# Swapping side chains on a minibinder against a LuxR-type protein

A tryptophan on a helix was the landmark of this site, which also held a cluster of acidic side chains and a patch of leucines and methionines. The target was an HTH LuxR-type domain-containing protein from Bacillota, and the binder was a 64-residue minibinder.

Target sequence: MAYNKTSEERKWRYWKEQEEKKLRELGMEEEKIQKLRRMDREDFLEERRYREHLDEMMQDMDSIKQRDRGRFAQDIRELLDNIGDRRIYELLKGTEHQILEILLLSTWGYSGRDIAQIMGMAEQTVYTKRNRLRKKLNNLSKIE

Starting binder: SSRAEIIEAIAELLAERLGPRPGESEAAFRRRARRLLRPRLFFMGVTDPKDVEEALRLFMSFRQ

Computed backbone of the complex, before any changes:
Amino acid sequence: MAYNKTSEERKWRYWKEQEEKKLRELGMEEEKIQKLRRMDREDFLEERRYREHLDEMMQDMDSIKQRDRGRFAQDIRELLDNIGDRRIYELLKGTEHQILEILLLSTWGYSGRDIAQIMGMAEQTVYTKRNRLRKKLNNLSKIE
Amino acid sequence: SSRAEIIEAIAELLAERLGPRPGESEAAFRRRARRLLRPRLFFMGVTDPKDVEEALRLFMSFRQ
């Protein structure tokens, strides 16, 4: 698995935004939130450097490159705007925002465990919501 | 919020988001978790090493 810099950056920014919301709710001062953000950013960049060197050392014959990041929807509106099937669009438009966020993160390559951590919910809840939506979508493709 | 509430909230928050890396021993994971817990606790005014260890204990329990 090659390290994807763009994907990891997106994951980190989303997770950090959610963490800071909760830290503010707990009463952490904004000055301290900013200090923590800088500390965590340095840790993230250190991990990036380590992971990039590891990939170089473990490079294999598989030449499959990471796809251009620009091919993924960047938010829920873009995700929905790219839907050509009217039935699918209407199903997703009527779907709970939290479930649409799970779908978006899935398209970025996050696992259900990663999504659970990012969104602050139980892993089983992510799988249940994702599976329920998948079944509804499959039913649409079967029914004319 | 009380000190105990802050310790528990931060431990739970981190436990929902932090997991072991591939090949990471439990000891190494605990050290990394402690390193991440300490500044969060410190910035909320919780600096006693005993409180950091209690947060780590809660962190590990929330993950199980």

All complex structures, and the effects on binding judged from them, were computed rather than measured.

At the start, the binder's first helix laid Arg17 against that tryptophan, Trp15, with Ala9 on target Leu26 and Leu13 on target Lys22 and Leu23. Its second helix presented Arg35 and Arg40 to the acidic residues, and Pro39, Phe43 and Met44 to the nonpolar patch. Each design was compared with the best so far, called the working design.

## E16S

Against the target, the E16S form was predicted to perform on a par with the starting design. Glu16, in the binder's first helix, had only grazed target Lys22. Serine made a hydrogen bond to target Trp15 in a shifted pose, but this brought no evident advantage, and the swap was not kept.

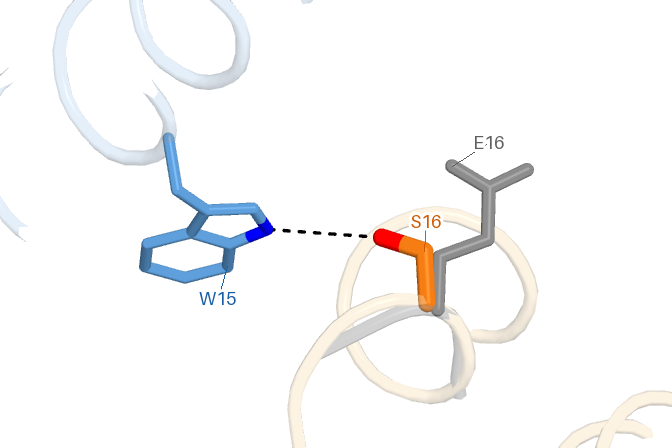
E16S beside target Trp15, with the old side chain in gray, the new one in orange and the target in blue. The close-ups each come from a single predicted structure, whose polar contacts are dashed; some don't hold up in repeat predictions, and the text doesn't count them.

## R40Q

For R40Q, the computed result was a large loss of binding. Binder Arg40 had formed salt bridges with target Glu19 and Asp40 and rested against Leu36, despite the like charge of Lys16 nearby. The glutamine design could not be placed reliably on the target, so its contacts were unknown. Losing the positive charge between two carboxylates was a likely cause.

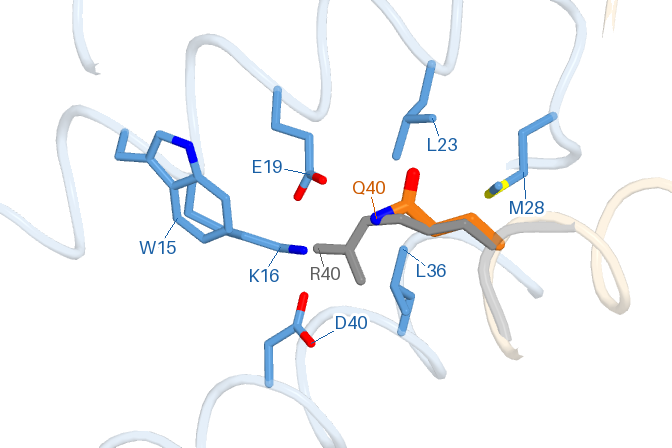
R40Q laid onto the earlier pose, among target residues including Lys16, Glu19, Leu36 and Asp40.

## R40N

Predicted binding after R40N was far weaker. Again no trustworthy pose emerged. Asparagine, neutral like glutamine and shorter still, presumably could not replace the salt bridges either, and the binder kept Arg40.

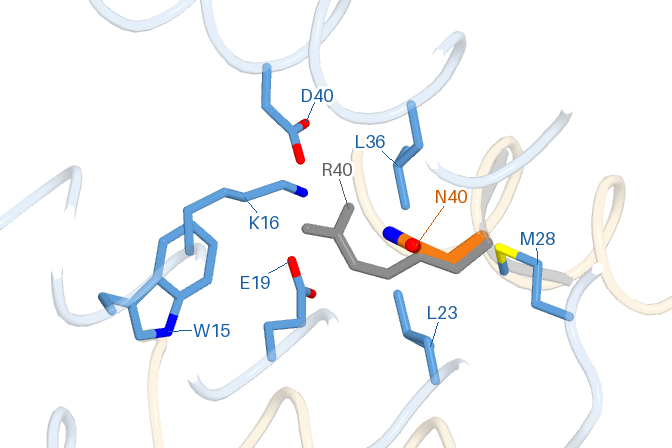
R40N laid onto the earlier pose, near target Lys16, Glu19, Leu36 and Asp40.

## F42E

The F42E swap was modelled as stabilizing for binding. Neither phenylalanine nor glutamate at this position in the binder's second helix made a lasting contact with the target. The pose shifted, but the contacts did not explain the gain. F42E entered the working design.

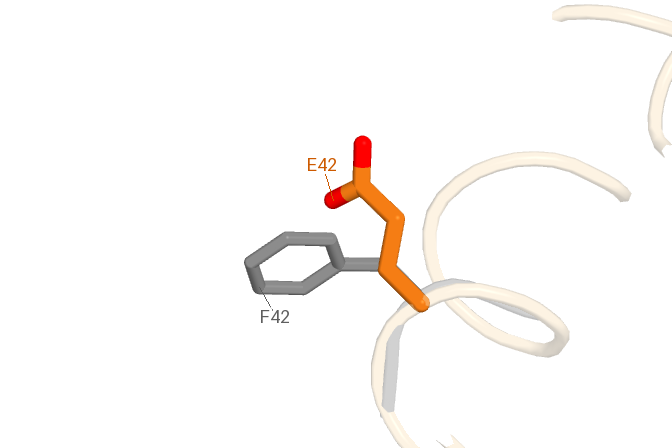
F42E, with no target residue close enough to be drawn.

## P22T

By prediction, P22T probably left the binder holding the target just as tightly. This binder loop position had no steady partner before or after the swap, although the pose moved. Proline stayed.

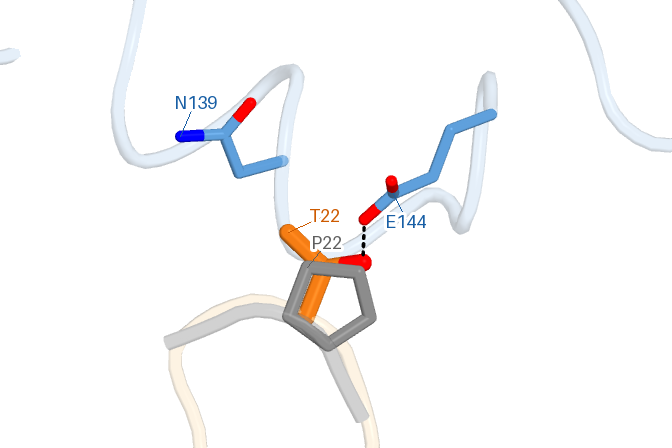
P22T, shown with target Asn139 and Glu144.

## F43L

The computed verdict on F43L was reduced binding. Binder Phe43 had lain against target Met28, Lys32, Lys35, Leu36 and Met39. Leucine no longer reached Lys35 or Met39, and in the altered pose binder Pro39 lost target Leu36. The smaller side chain, though still hydrophobic, seemed unable to cover this broad surface, and it was not adopted.

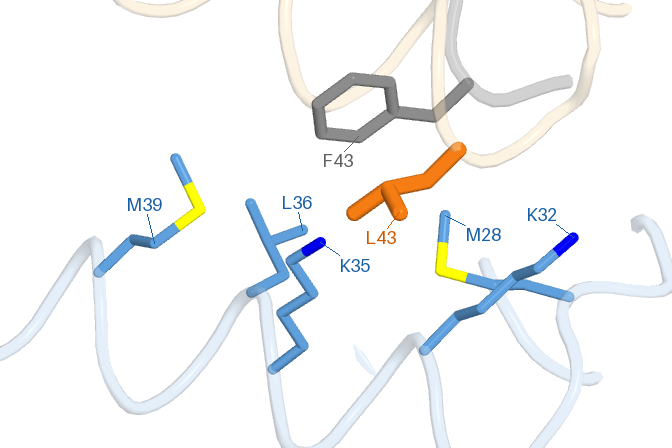
F43L against target Met28, Lys32, Lys35, Leu36 and Met39.

## I10V

The I10V form performed better than the working design in the predictions. Ile10, in the binder's first helix, had only brushed target Leu26, and valine similarly brushed Leu23.

More changed elsewhere as the binder resettled. Its Ser1 met target Leu26, its Leu13 gained a backbone hydrogen bond to target Trp15, and its Arg17 reached target Trp12, while its Met44 left target Gly27. Trimming one carbon may have let the helix sit more favorably against the tryptophans. I10V was carried forward with F42E.

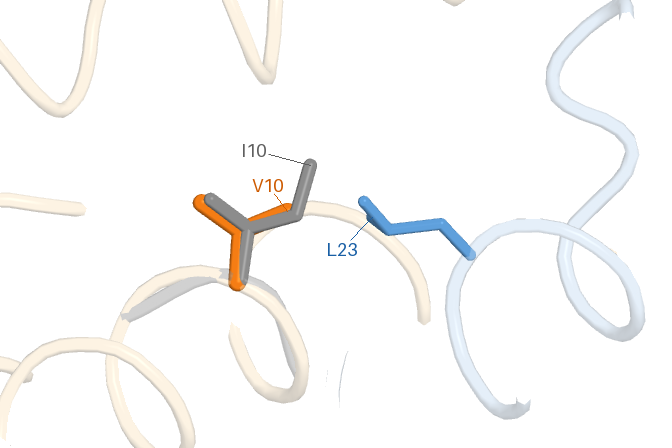
I10V beside target Leu23.

## E26D

For E26D, predicted binding showed parity with the working design. The swap shortened an acidic side chain in the binder's second helix while preserving its charge. The pose changed, but neither residue consistently engaged the target, and glutamate was retained.

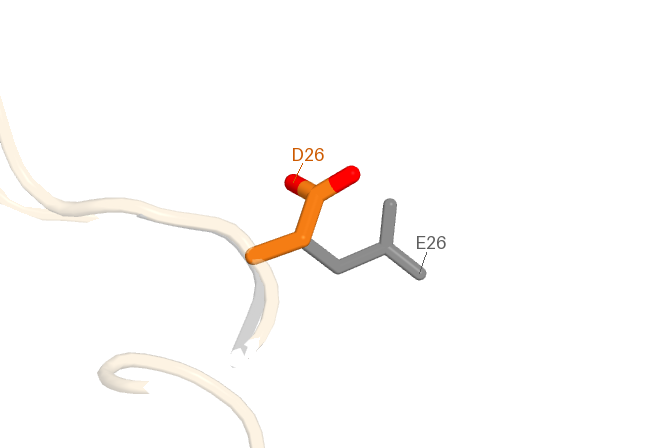
E26D, with no target residue near enough to appear.

## R17F and P22Q

Modelled binding after R17F and P22Q was weaker. Binder Arg17 had touched target Trp12 and Trp15, whereas phenylalanine touched Trp15 and Gln18. Binder Gln22 made only glancing contact with target Met1, Arg51 and Asn138.

In the new pose, binder Glu16 formed a salt bridge with target Lys22, and binder Leu13 and Arg21 leaned on target Leu23 and Glu47, respectively. However, the binder lost its Ser1 contact with target Leu26 and its backbone hydrogen bond to Trp15. The losses may have outweighed the gains, but neither swap could be blamed alone. Both were dropped.

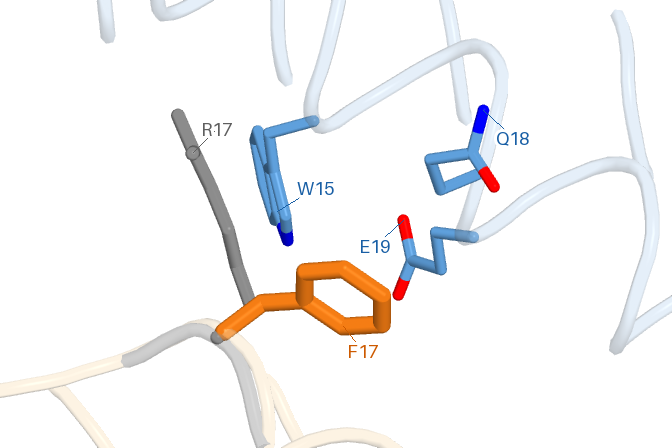
R17F with target Trp15, Gln18 and Glu19.

## F43R

The F43R swap was computed to be strongly destabilizing for binding. Arginine kept target Met28 and Lys32 but gave up Lys35, Leu36 and Met39. Binder Arg35 also lost its salt bridge to target Asp43, and binder Pro39 came off Leu36. Binder Ala9 traded target Leu26 for Lys22, while binder Met44 regained Gly27.

A positive side chain was probably a poor match for a greasy patch flanked by lysines. Like leucine, it covered less than the aromatic ring, which stayed.

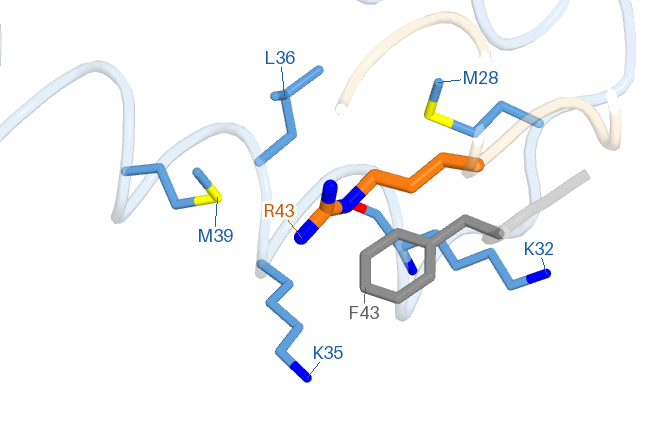
F43R facing target Met28, Lys32, Lys35, Leu36 and Met39.

## R17A

R17A was expected to leave the binder attached about as tightly. Alanine still touched target Trp15 but not Trp12, and binder Ala9 lost target Leu26. Arginine's length and charge therefore appeared dispensable here, although the working design remained unchanged.

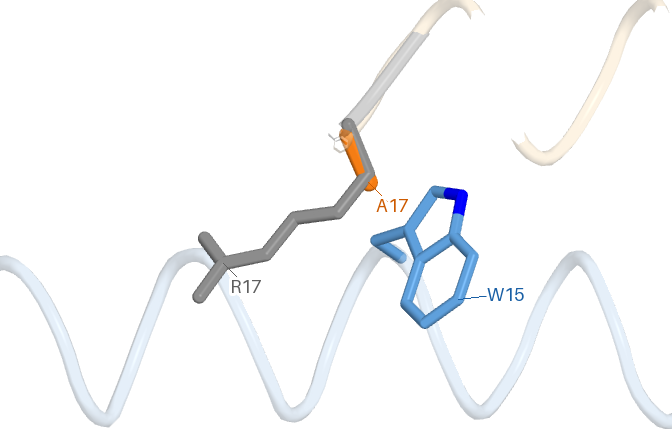
R17A next to target Trp15.

## R40H

The predicted verdict on R40H was greatly reduced binding. Histidine still rested on target Leu36, but made hydrogen bonds to Glu19 and Asp40 in place of salt bridges. The pose shifted, and binder Arg17 left target Trp12 to pair with those acids, close to Lys16. The binder's Ser1 contact with Leu26 and backbone hydrogen bond to Trp15 also disappeared.

Because histidine is mostly uncharged at neutral pH, this rejected design supported the inference that binder position 40 needed a positive charge.

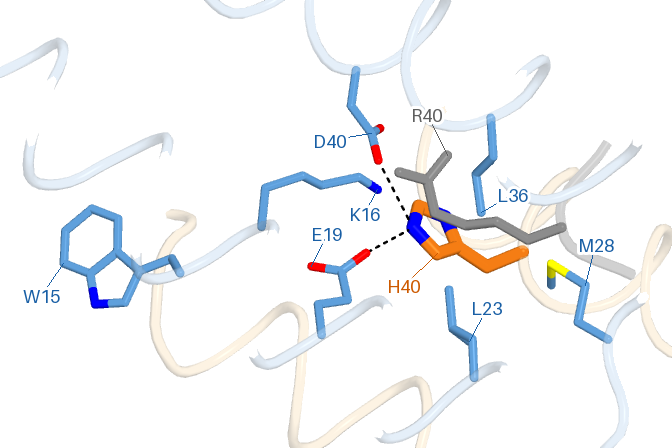
R40H among target residues including Trp15, Lys16, Glu19, Leu36 and Asp40.

## R17Y and V46I

The form carrying R17Y and V46I was predicted to outperform the working design. Binder Tyr17 lay against target Trp12 and Trp15, as arginine had, while binder loop position 46 had no regular target contact with either side chain. Elsewhere, binder Arg21 gained packing against target Glu47, and binder Met44 recovered target Gly27.

An aromatic ring plausibly suited the tryptophans, but the phenylalanine design had fared worse, and neither of the present swaps was tried alone. Both were carried forward and shared the credit.

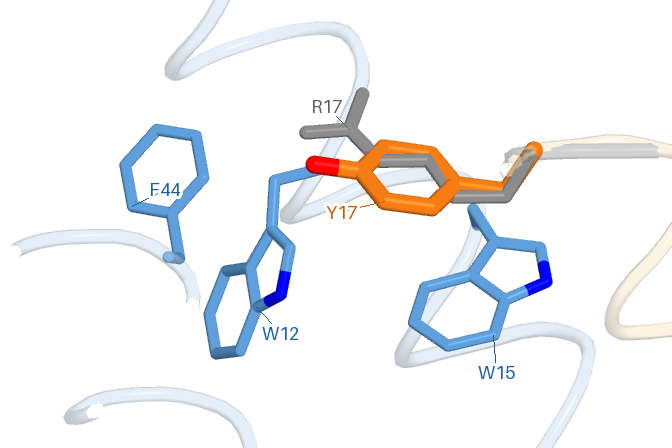
R17Y with target Trp12, Trp15 and Phe44.

## Y17L and F43R

For Y17L with F43R, the modelled result was a large loss relative to the working design. The swaps removed the binder's rings from both the tryptophan pair and the patch around target Leu36, and no dependable pose was found. F43R had been very damaging by itself and might have sufficed here, so the effect of Y17L remained unknown. Neither was kept.

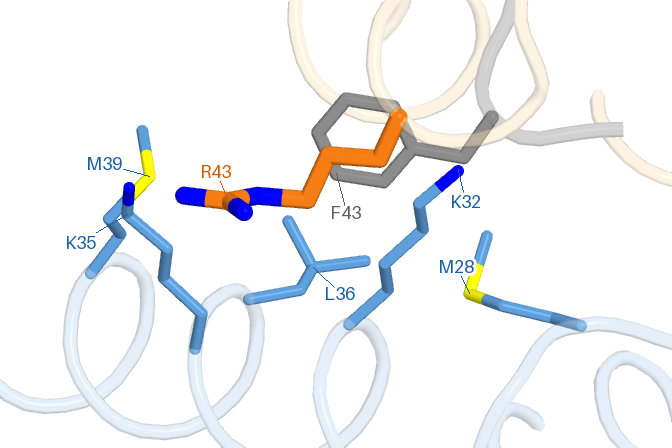
F43R from the paired swap, with target Met28, Lys32, Lys35, Leu36 and Met39.

## R21L

Computed binding after R21L was about the same. In the binder's loop, leucine preserved arginine's packing against target Glu47 and Tyr50 but lost the salt bridge to Glu47. As the pose adjusted, binder Pro22 gained a backbone hydrogen bond to Tyr50, which perhaps compensated. Arg21 stayed.

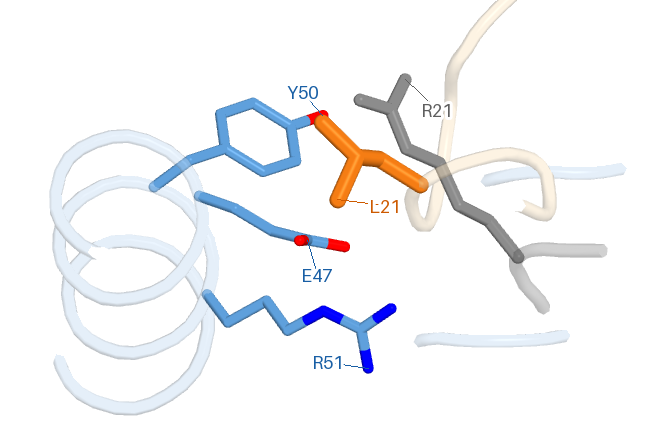
R21L beside target Glu47, Tyr50 and Arg51.

## S1A and R40K

Together, S1A and R40K probably left binding just as tight, according to the prediction. Binder Ser1 had only skimmed target Glu25 and Leu26 in the working design, while alanine settled against Leu26. Binder Lys40 kept the salt bridges to target Glu19 and Asp40 and the contact with Leu36. This fitted a need for positive charge, although lysine was not tested alone. The pair was not adopted.

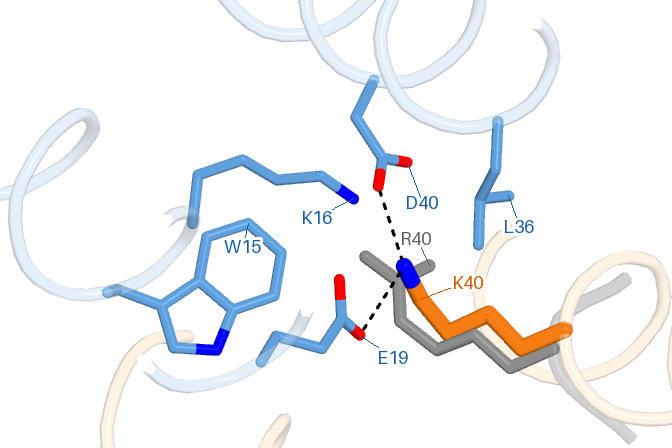
R40K with target Trp15, Lys16, Glu19, Leu36 and Asp40.

## The resulting binder

The best design overall carried I10V, R17Y, F42E and V46I. Its predicted binding was far better than that of the start, and its interface was modelled with confidence.

Final binder: SSRAEIIEAVAELLAEYLGPRPGESEAAFRRRARRLLRPRLEFMGITDPKDVEEALRLFMSFRQ

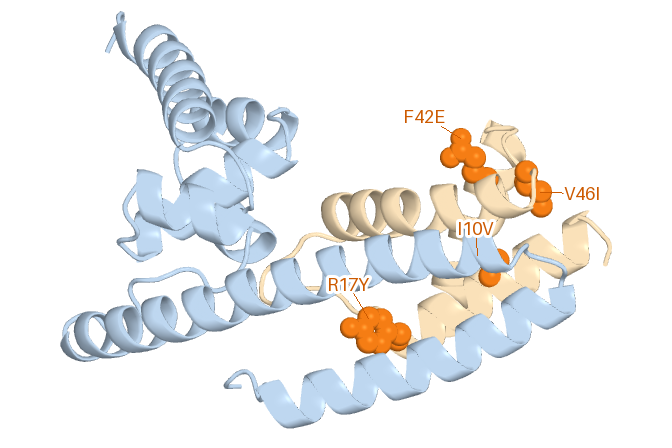
The whole final complex, with the target in pale blue, the binder in pale orange and the changed side chains as orange spheres.

## What this target wanted

The predictions favored two anchors on the binder's second helix. Position 40 called for a long, positive side chain between target Glu19 and Asp40, either arginine or apparently lysine. Position 43 did best with phenylalanine spread across the patch of target Met28, Leu36 and Met39. Binder Arg35, Pro39 and Met44 flanked these anchors but were never varied.

On the first helix, the favored design placed binder Leu13, Leu14 and Tyr17 around target Trp15, with Tyr17 also reaching Trp12. Valine was preferred to isoleucine at binder position 10, and either arginine or leucine served at position 21 against target Glu47 and Tyr50. Binder Glu42 helped without a steady contact, while Tyr17 and Ile46 were supported only as a pair.

The predictions argued most clearly against neutral side chains at binder position 40 and against a smaller or positively charged one at position 43.